# A minibinder against PhnB

The target is the PhnB protein from Alphaproteobacteria.

Target sequence: MKANTYIFFDSNCREAFAFYEKLGIGTVQDIITNKDAPPGQQYDPARADNVMHASLKIGDVLVMASDMPKDWYKKPEGYNIHLTAPNVTEAERLFAALSEGGEVQMPLEKTFWAERFGACVDRFNIPWMVSVDPAPAE

Starting binder: SSEEEKAEEAQILTSKAFVVQFFASMLLQQIEEENGGEPTEEQRQELRFYARMYERFQEDLREVLQ

Co-folded model of the target and the binder:
Amino acid sequence: MKANTYIFFDSNCREAFAFYEKLGIGTVQDIITNKDAPPGQQYDPARADNVMHASLKIGDVLVMASDMPKDWYKKPEGYNIHLTAPNVTEAERLFAALSEGGEVQMPLEKTFWAERFGACVDRFNIPWMVSVDPAPAE
Amino acid sequence: SSEEEKAEEAQILTSKAFVVQFFASMLLQQIEEENGGEPTEEQRQELRFYARMYERFQEDLREVLQ
Repeated sequence: MKANTYIFFDSNCREAFAFYEKLGIGTVQDIITNKDAPPGQQYDPARADNVMHASLKIGDVLVMASDMPKDWYKKPEGYNIHLTAPNVTEAERLFAALSEGGEVQMPLEKTFWAERFGACVDRFNIPWMVSVDPAPAE
Repeated sequence: SSEEEKAEEAQILTSKAFVVQFFASMLLQQIEEENGGEPTEEQRQELRFYARMYERFQEDLREVLQ
């Protein structure tokens, strides 16, 4: 039995995945658009860049996504992608970049259980948690 | 390993084939709701597009698994 996250975007999957890769969150494995159909099978040039399927590898986790046709798109709610950053400098860099143009839900700060913790929704409507684990004792 | 890479490639291709069937199913439901099951020409073209892409991904998957 296997489970993977599948995410739907509002016409911006390519931009979102390119942004996450540029930040170093993950590596884009594959993107297939309507333009990639065999010649003569592309039915709407206005949708040539619509992402039919994309995959992003974050560590050992494979995240898959598509651009949802606009009649069916709904803003996702009630979940988060949780990033455990290796240190405070990276957590601050990632959280600032992800929250830009989006919404900060919890500012990135030290808590009683984490050296840093914050939550935001990015400009692609993807909700994130970013944390740094407490330093080991000693 | 090349076995792990091959398995991952197959997983991605399986997901590609599945999502085009999912989109086709959503479109068929929309056709039923709007037109009593009679697709417009644009909807027919979209259904043909999903069917062709499904065939492409299944062919690619067979090549990976051979």

Nothing here was tested at the bench: all structures and effects on binding are model predictions.

## Helix 1 against the target's strands

Lys16 to Ile, in the binder's first helix, is predicted to diminish binding sharply. The lysine forms a salt bridge with target Asp30 and lies against Ile32 and His53. Isoleucine keeps only the His53 contact, and binder Ser15 loses its hydrogen bond to that histidine. The site probably needs both reach and a well-placed positive charge. The starting design remains the template, the best design so far, on which each mutant is built.

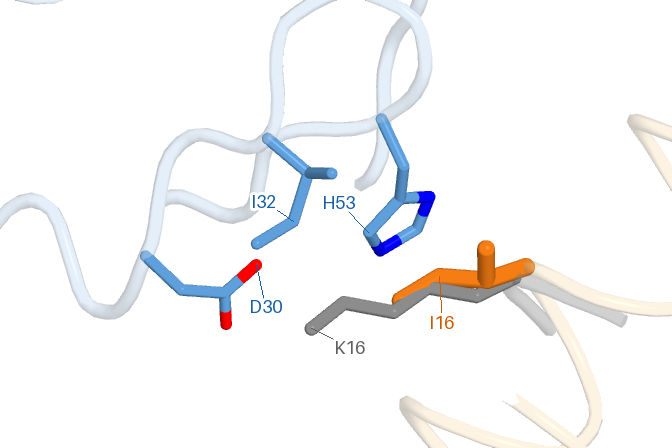
Lys16 to Ile beside target Asp30, Ile32 and His53, with the old side chain gray, the new one orange and target residues blue. Only one of the repeated predictions is pictured each time, with dashes for its possible hydrogen bonds; some don't hold up in repeat predictions, and the text doesn't count them.

With Val19 to Phe, one turn along, the mutant is expected to be a much weaker binder. Valine rests against target Tyr6, while the mutant has no reliable docked structure. A phenyl ring may be too large for this space, and the template keeps valine.

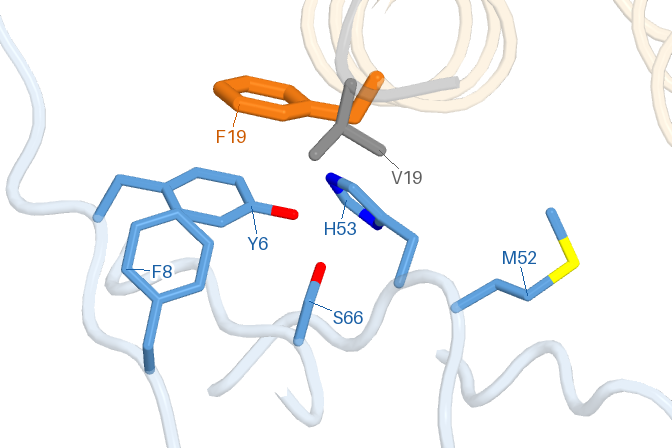
Val19 to Phe among target Tyr6, Phe8, Met52, His53 and Ser66.

## Helix 2 and the region around target Ala37

Met53 to Ile, in the binder's second helix, is computed to be unfavorable. Methionine touches target Ala37 and Met52. Isoleucine keeps Ala37 but trades Met52 for Pro38, and binder Phe57 parts from target Ile32. The shorter, branched side chain seems less able to span this surface, so methionine stays.

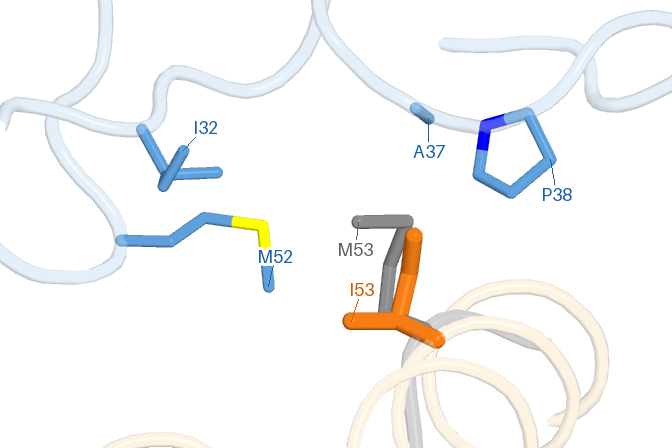
Met53 to Ile with target Ile32, Ala37, Pro38 and Met52.

Glu46 to Trp is predicted to boost binding. The glutamate's salt bridge with target Arg47 gives way to packing of the indole against Asn34, Ala37 and Pro38. Nearby, binder Gln45 reaches target Pro38 and Glu42 hydrogen bonds to the backbone of target Gln41, although binder Arg52 loses Gln41 and Met53 loses Ala37. Covering this patch with a broad ring is plausibly worth more than an exposed ion pair. This mutant becomes the template.

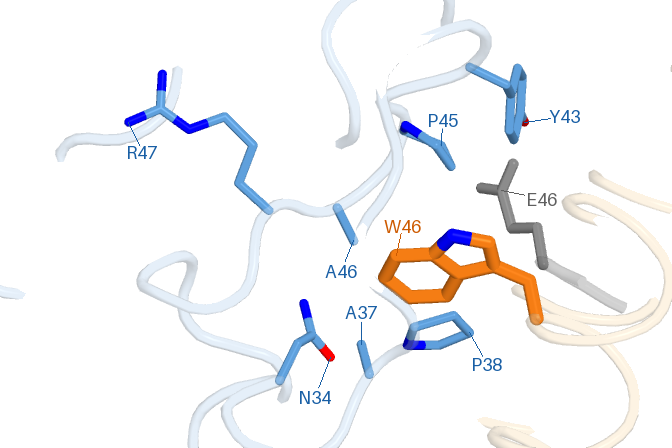
Glu46 to Trp near target Asn34, Ala37, Pro38, Tyr43 and Arg47.

## The N-terminal end of helix 1

Gln11 to Glu is expected to leave affinity essentially unchanged. Both side chains hydrogen bond to target Asn4 and touch Leu62. Glutamate adds a salt bridge with target Lys2 but gives up Met64, and binder Glu42 loses its backbone hydrogen bond. The gains and losses may simply cancel, and the mutation is not kept.

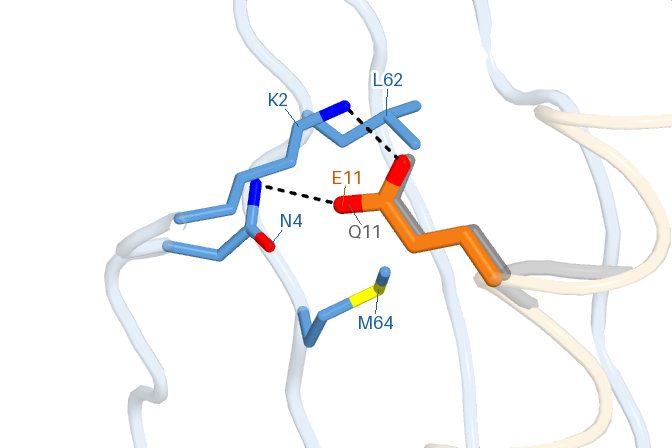
Gln11 to Glu beside target Lys2, Asn4, Leu62 and Met64.

Next door, Ile12 to Gln is computed to be strongly unfavorable. Isoleucine sits against target Ser55. Glutamine hydrogen bonds to Ser55 and His53 and touches Leu62, but binder Glu8 loses its packing with target Lys57 and Leu62, and Gln11 also leaves Leu62. The new hydrogen bonds probably fail to repay the cost of stripping water from an amide and disturbing its neighbors. Ile12 stays.

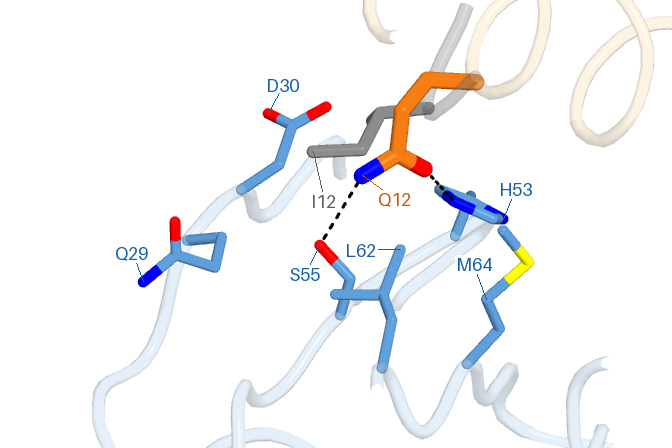
Ile12 to Gln among target Asp30, His53, Ser55, Leu62 and Met64.

## Contacts along both helices

Combining Ser15 to Gly, Lys16 to Arg, Phe22 to Leu and Phe49 to Leu is expected to reduce affinity greatly. In the template, Ser15 hydrogen bonds to target His53, Lys16 pairs with Asp30, Phe22 touches Phe8 and Met68, and Phe49 covers Met52 and the stretch from Asn34 to Pro38. The mutant cannot be placed on the target with confidence. Glycine may loosen the helix and the leucines offer less surface, but no single mutation can be blamed, and none is kept.

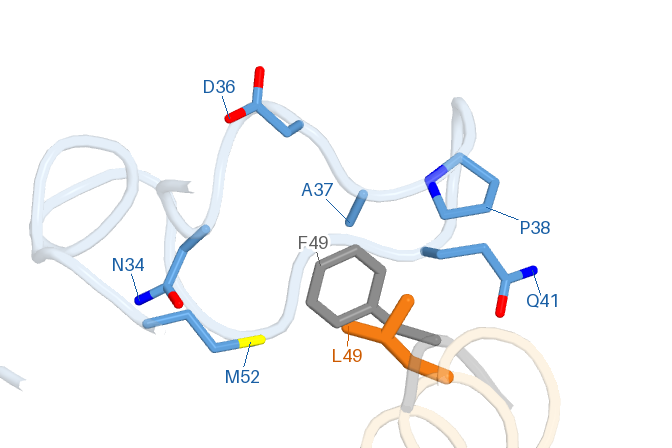
Phe49 to Leu with target Asn34, Asp36, Ala37, Pro38, Gln41 and Met52.

Phe57 to Trp is predicted to diminish binding by a wide margin. Either ring contacts target Ile32 and Met52, and the only loss is between binder Phe49 and target Asn34. The contacts do not explain so large an effect. The template retains phenylalanine.

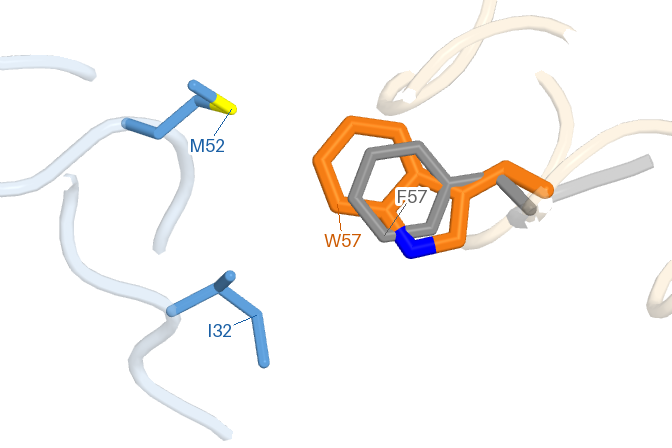
Phe57 to Trp against target Ile32 and Met52.

Phe49 to Leu on its own is expected to give a far weaker binder. Leucine holds target Asp36 and Ala37 but loses Asn34, Pro38 and Met52. Binder Tyr50 now reaches Met52, while Phe57 lets go of it. With these neighbors, the smaller side chain seems to leave the patch poorly covered, so the template is unchanged.

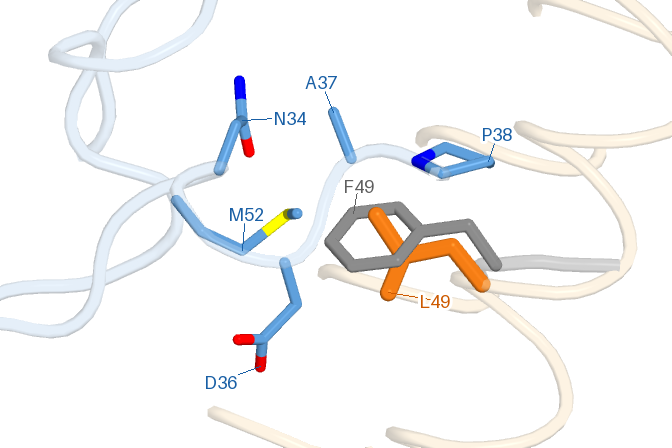
Phe49 to Leu beside target Asn34, Asp36, Ala37, Pro38 and Met52.

Together, Gln11 to Glu, Ser15 to Gly, Trp46 to Gln and Phe49 to Leu are computed to be highly unfavorable. Glu11 again pairs with target Lys2, but Gly15 has no hydroxyl for His53 and only grazes it and Met64. Gln46 merely brushes target Asn34 and Arg47, and Leu49 contacts just Ala37 and Tyr43. Binder Arg52 picks up target Pro38 and Gln41, yet thinner packing on both helices probably dominates. The set is dropped.

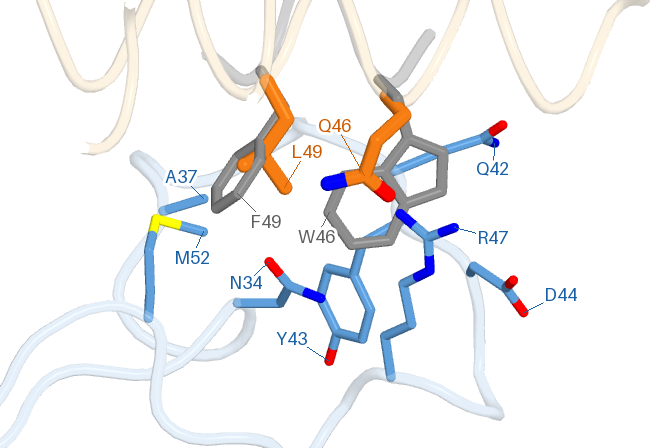
Phe49 to Leu and Trp46 to Gln near target Asn34, Ala37, Tyr43, Arg47 and Met52.

## The middle of helix 1

Phe23 to Leu is expected to reduce affinity severely. The ring nestles among target Phe8, Ser66, Pro69 and Trp72, and the leucine mutant yields no dependable complex. Since leucine is also hydrophobic, the site likely needs the size and flat face of an aromatic ring. Phe23 remains.

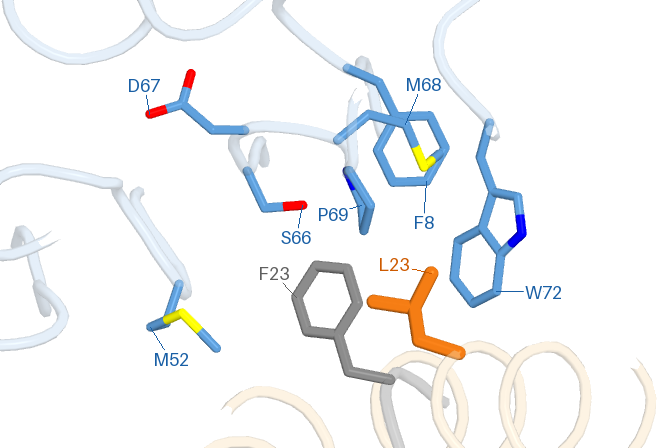
Phe23 to Leu among target Phe8, Met52, Ser66, Pro69 and Trp72.

A mutant carrying Ser15 to Asp, Lys16 to Glu, Val19 to Lys and Tyr50 to Leu is predicted to be a much weaker binder. In the template, binder residues 15, 16 and 19 all touch target His53, while Tyr50 has no consistent contact. The mutant's binding mode is unresolved. Glu16 could repel target Asp30, and Lys19 would bring charge to the packing against Tyr6, but these effects cannot be separated. None of the mutations is adopted.

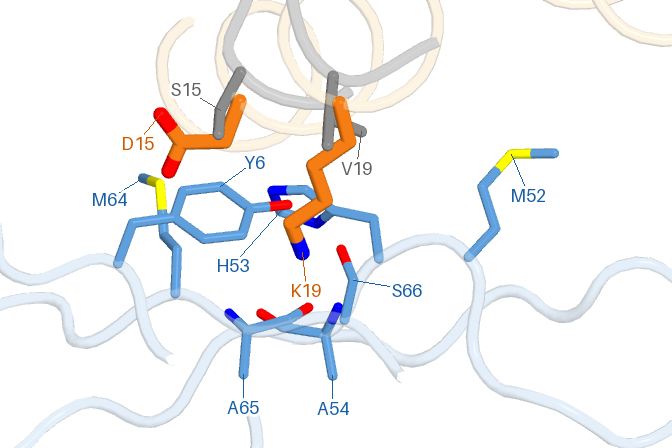
Val19 to Lys and Ser15 to Asp, laid onto the earlier design's pose, near target Tyr6, Met52, His53 and Met64.

## The loop around target Pro38 and contacts on helix 1

Arg48 to Asp, Phe49 to Leu, Arg52 to Ala and Arg56 to Met are together expected to enhance affinity. The binder's arginines contribute little contact: Arg52 skims target Asp36, and the others hold nothing steadily. Now Ala52 fits against target Pro38 and Gln41, Met56 lies on Ala37 and Pro38, and Asp48 lightly meets Gln41. Leu49 contacts target Asn34, Tyr43 and Met52, and binder Phe23 and Tyr50 also gain Met52.

Leucine at 49 is unfavorable alone, so its surroundings appear to matter. Ala52 and Met56 may take over the Ala37 and Pro38 surface that Phe49 covered, though this mutant cannot apportion the credit. All four mutations enter the template.

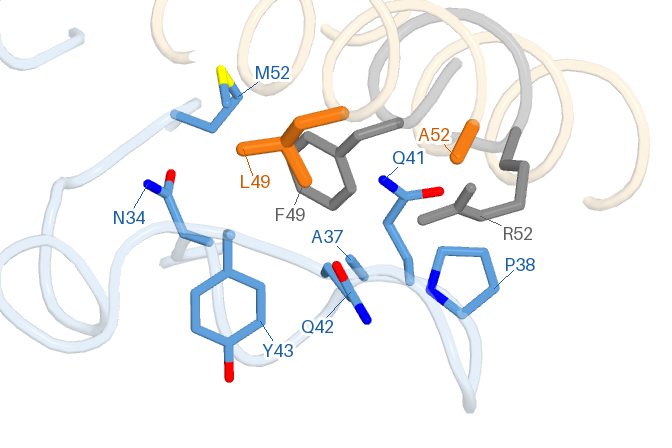
Phe49 to Leu and Arg52 to Ala with target Asn34, Ala37, Pro38, Gln41, Tyr43 and Met52.

Glu8 to Ser, Phe23 to Ile, Leu27 to Ala and Ala52 to Leu are jointly predicted to diminish binding greatly. In the template, Glu8 forms a salt bridge with target Lys57, Phe23 and Leu27 both meet Trp72, and Ala52 sits against Pro38 and Gln41. No trustworthy complex emerges for the mutant. Losing the ring at 23 is a plausible cause, given the leucine result there, but the other mutations may contribute. The template stands.

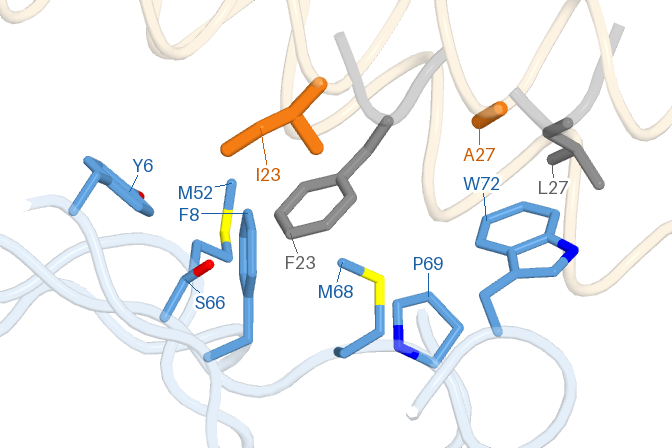
Phe23 to Ile and Leu27 to Ala near target Phe8, Met52, Ser66, Pro69 and Trp72.

The combination of Lys16 to Val, Phe22 to Gln, Gln30 to Arg and Leu49 to Ile is computed to be very unfavorable. These positions supply the salt bridge to target Asp30, packing against Phe8, hydrogen bonds to Asp71 and Trp72, and packing against Asn34, Tyr43 and Met52, respectively. The mutant's position on the target is uncertain. Valine, like isoleucine earlier, cannot pair with Asp30, which may account for part of the loss. The set is not kept.

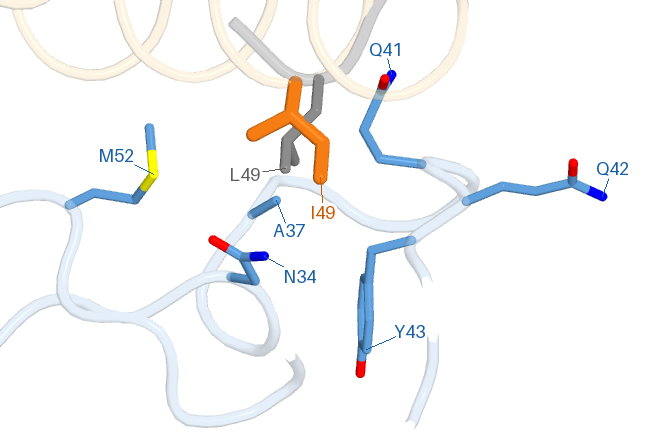
Leu49 to Ile beside target Asn34, Ala37, Tyr43 and Met52.

Reverting Leu49 to Phe is expected to reduce affinity. Phenylalanine keeps the leucine's partners and adds target Ala37, but binder Met56 loses Ala37. The two side chains may compete for that surface, which would explain why the preferred residue at 49 switches with its neighbors. Leu49 stays.

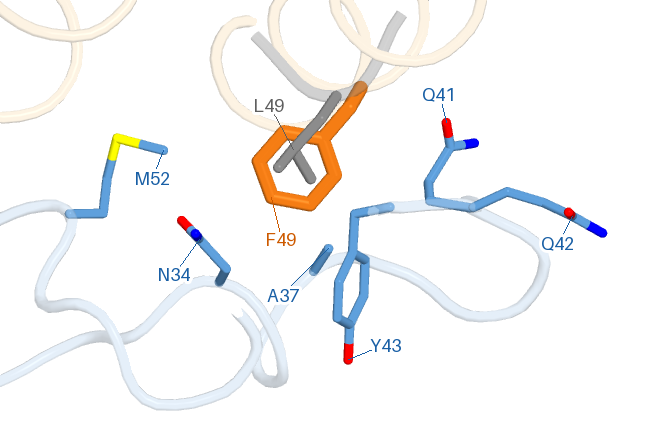
Leu49 to Phe with target Asn34, Ala37, Gln41, Tyr43 and Met52.

## The whole interface

The best design carries Glu46 to Trp, Arg48 to Asp, Phe49 to Leu, Arg52 to Ala and Arg56 to Met, all in helix 2. Its interface is modelled with confidence, and it is expected to be a much stronger binder than the starting design.

Final binder: SSEEEKAEEAQILTSKAFVVQFFASMLLQQIEEENGGEPTEEQRQWLDLYAAMYEMFQEDLREVLQ

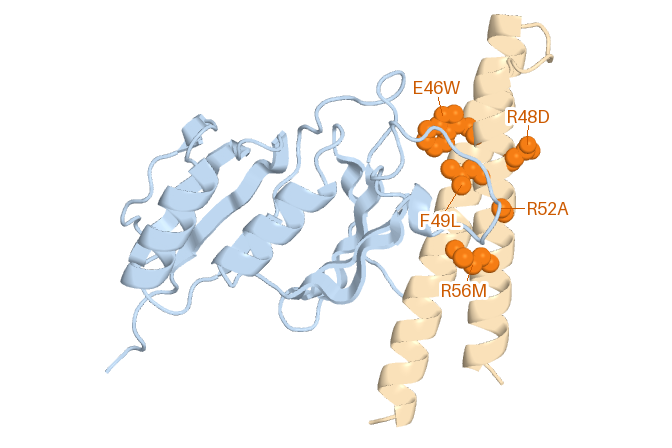
The final complex, with the target pale blue, the binder pale orange and side chains that differ from the start as orange spheres.

On helix 1, the predictions favor the starting residues: nonpolar Ile12 by target Leu62, Lys16 paired with Asp30, compact Val19 against Tyr6, and aromatic Phe23 among Phe8, Pro69 and Trp72. Position 11 accepts glutamine or glutamate. Binder Ser15 and Gln30 supply hydrogen bonds and Phe22 packs against target Phe8, though these were only changed in combinations.

On helix 2, the predictions favor largely nonpolar cover for the target surface from Asn34 to Arg47 and around Met52. Trp46 supplies a broad ring, here against Asn34 and Arg47, while flexible Met53 reaches Ala37 and Met52, and Phe57 meets Ile32. Leu49 is preferred when Asp48, Ala52 and Met56 accompany it, and phenylalanine with the original arginines. Binder Glu42 ends up near target Asp44, a possible repulsion that no mutant addresses.

The predictions argue against a polar amide at binder position 12, short branched side chains at 16 or 53, extra bulk at 19 or 57, and loss of the ring at 23. They favor choosing position 49 together with its neighbors, and judging new hydrogen bonds or salt bridges by the packing they displace.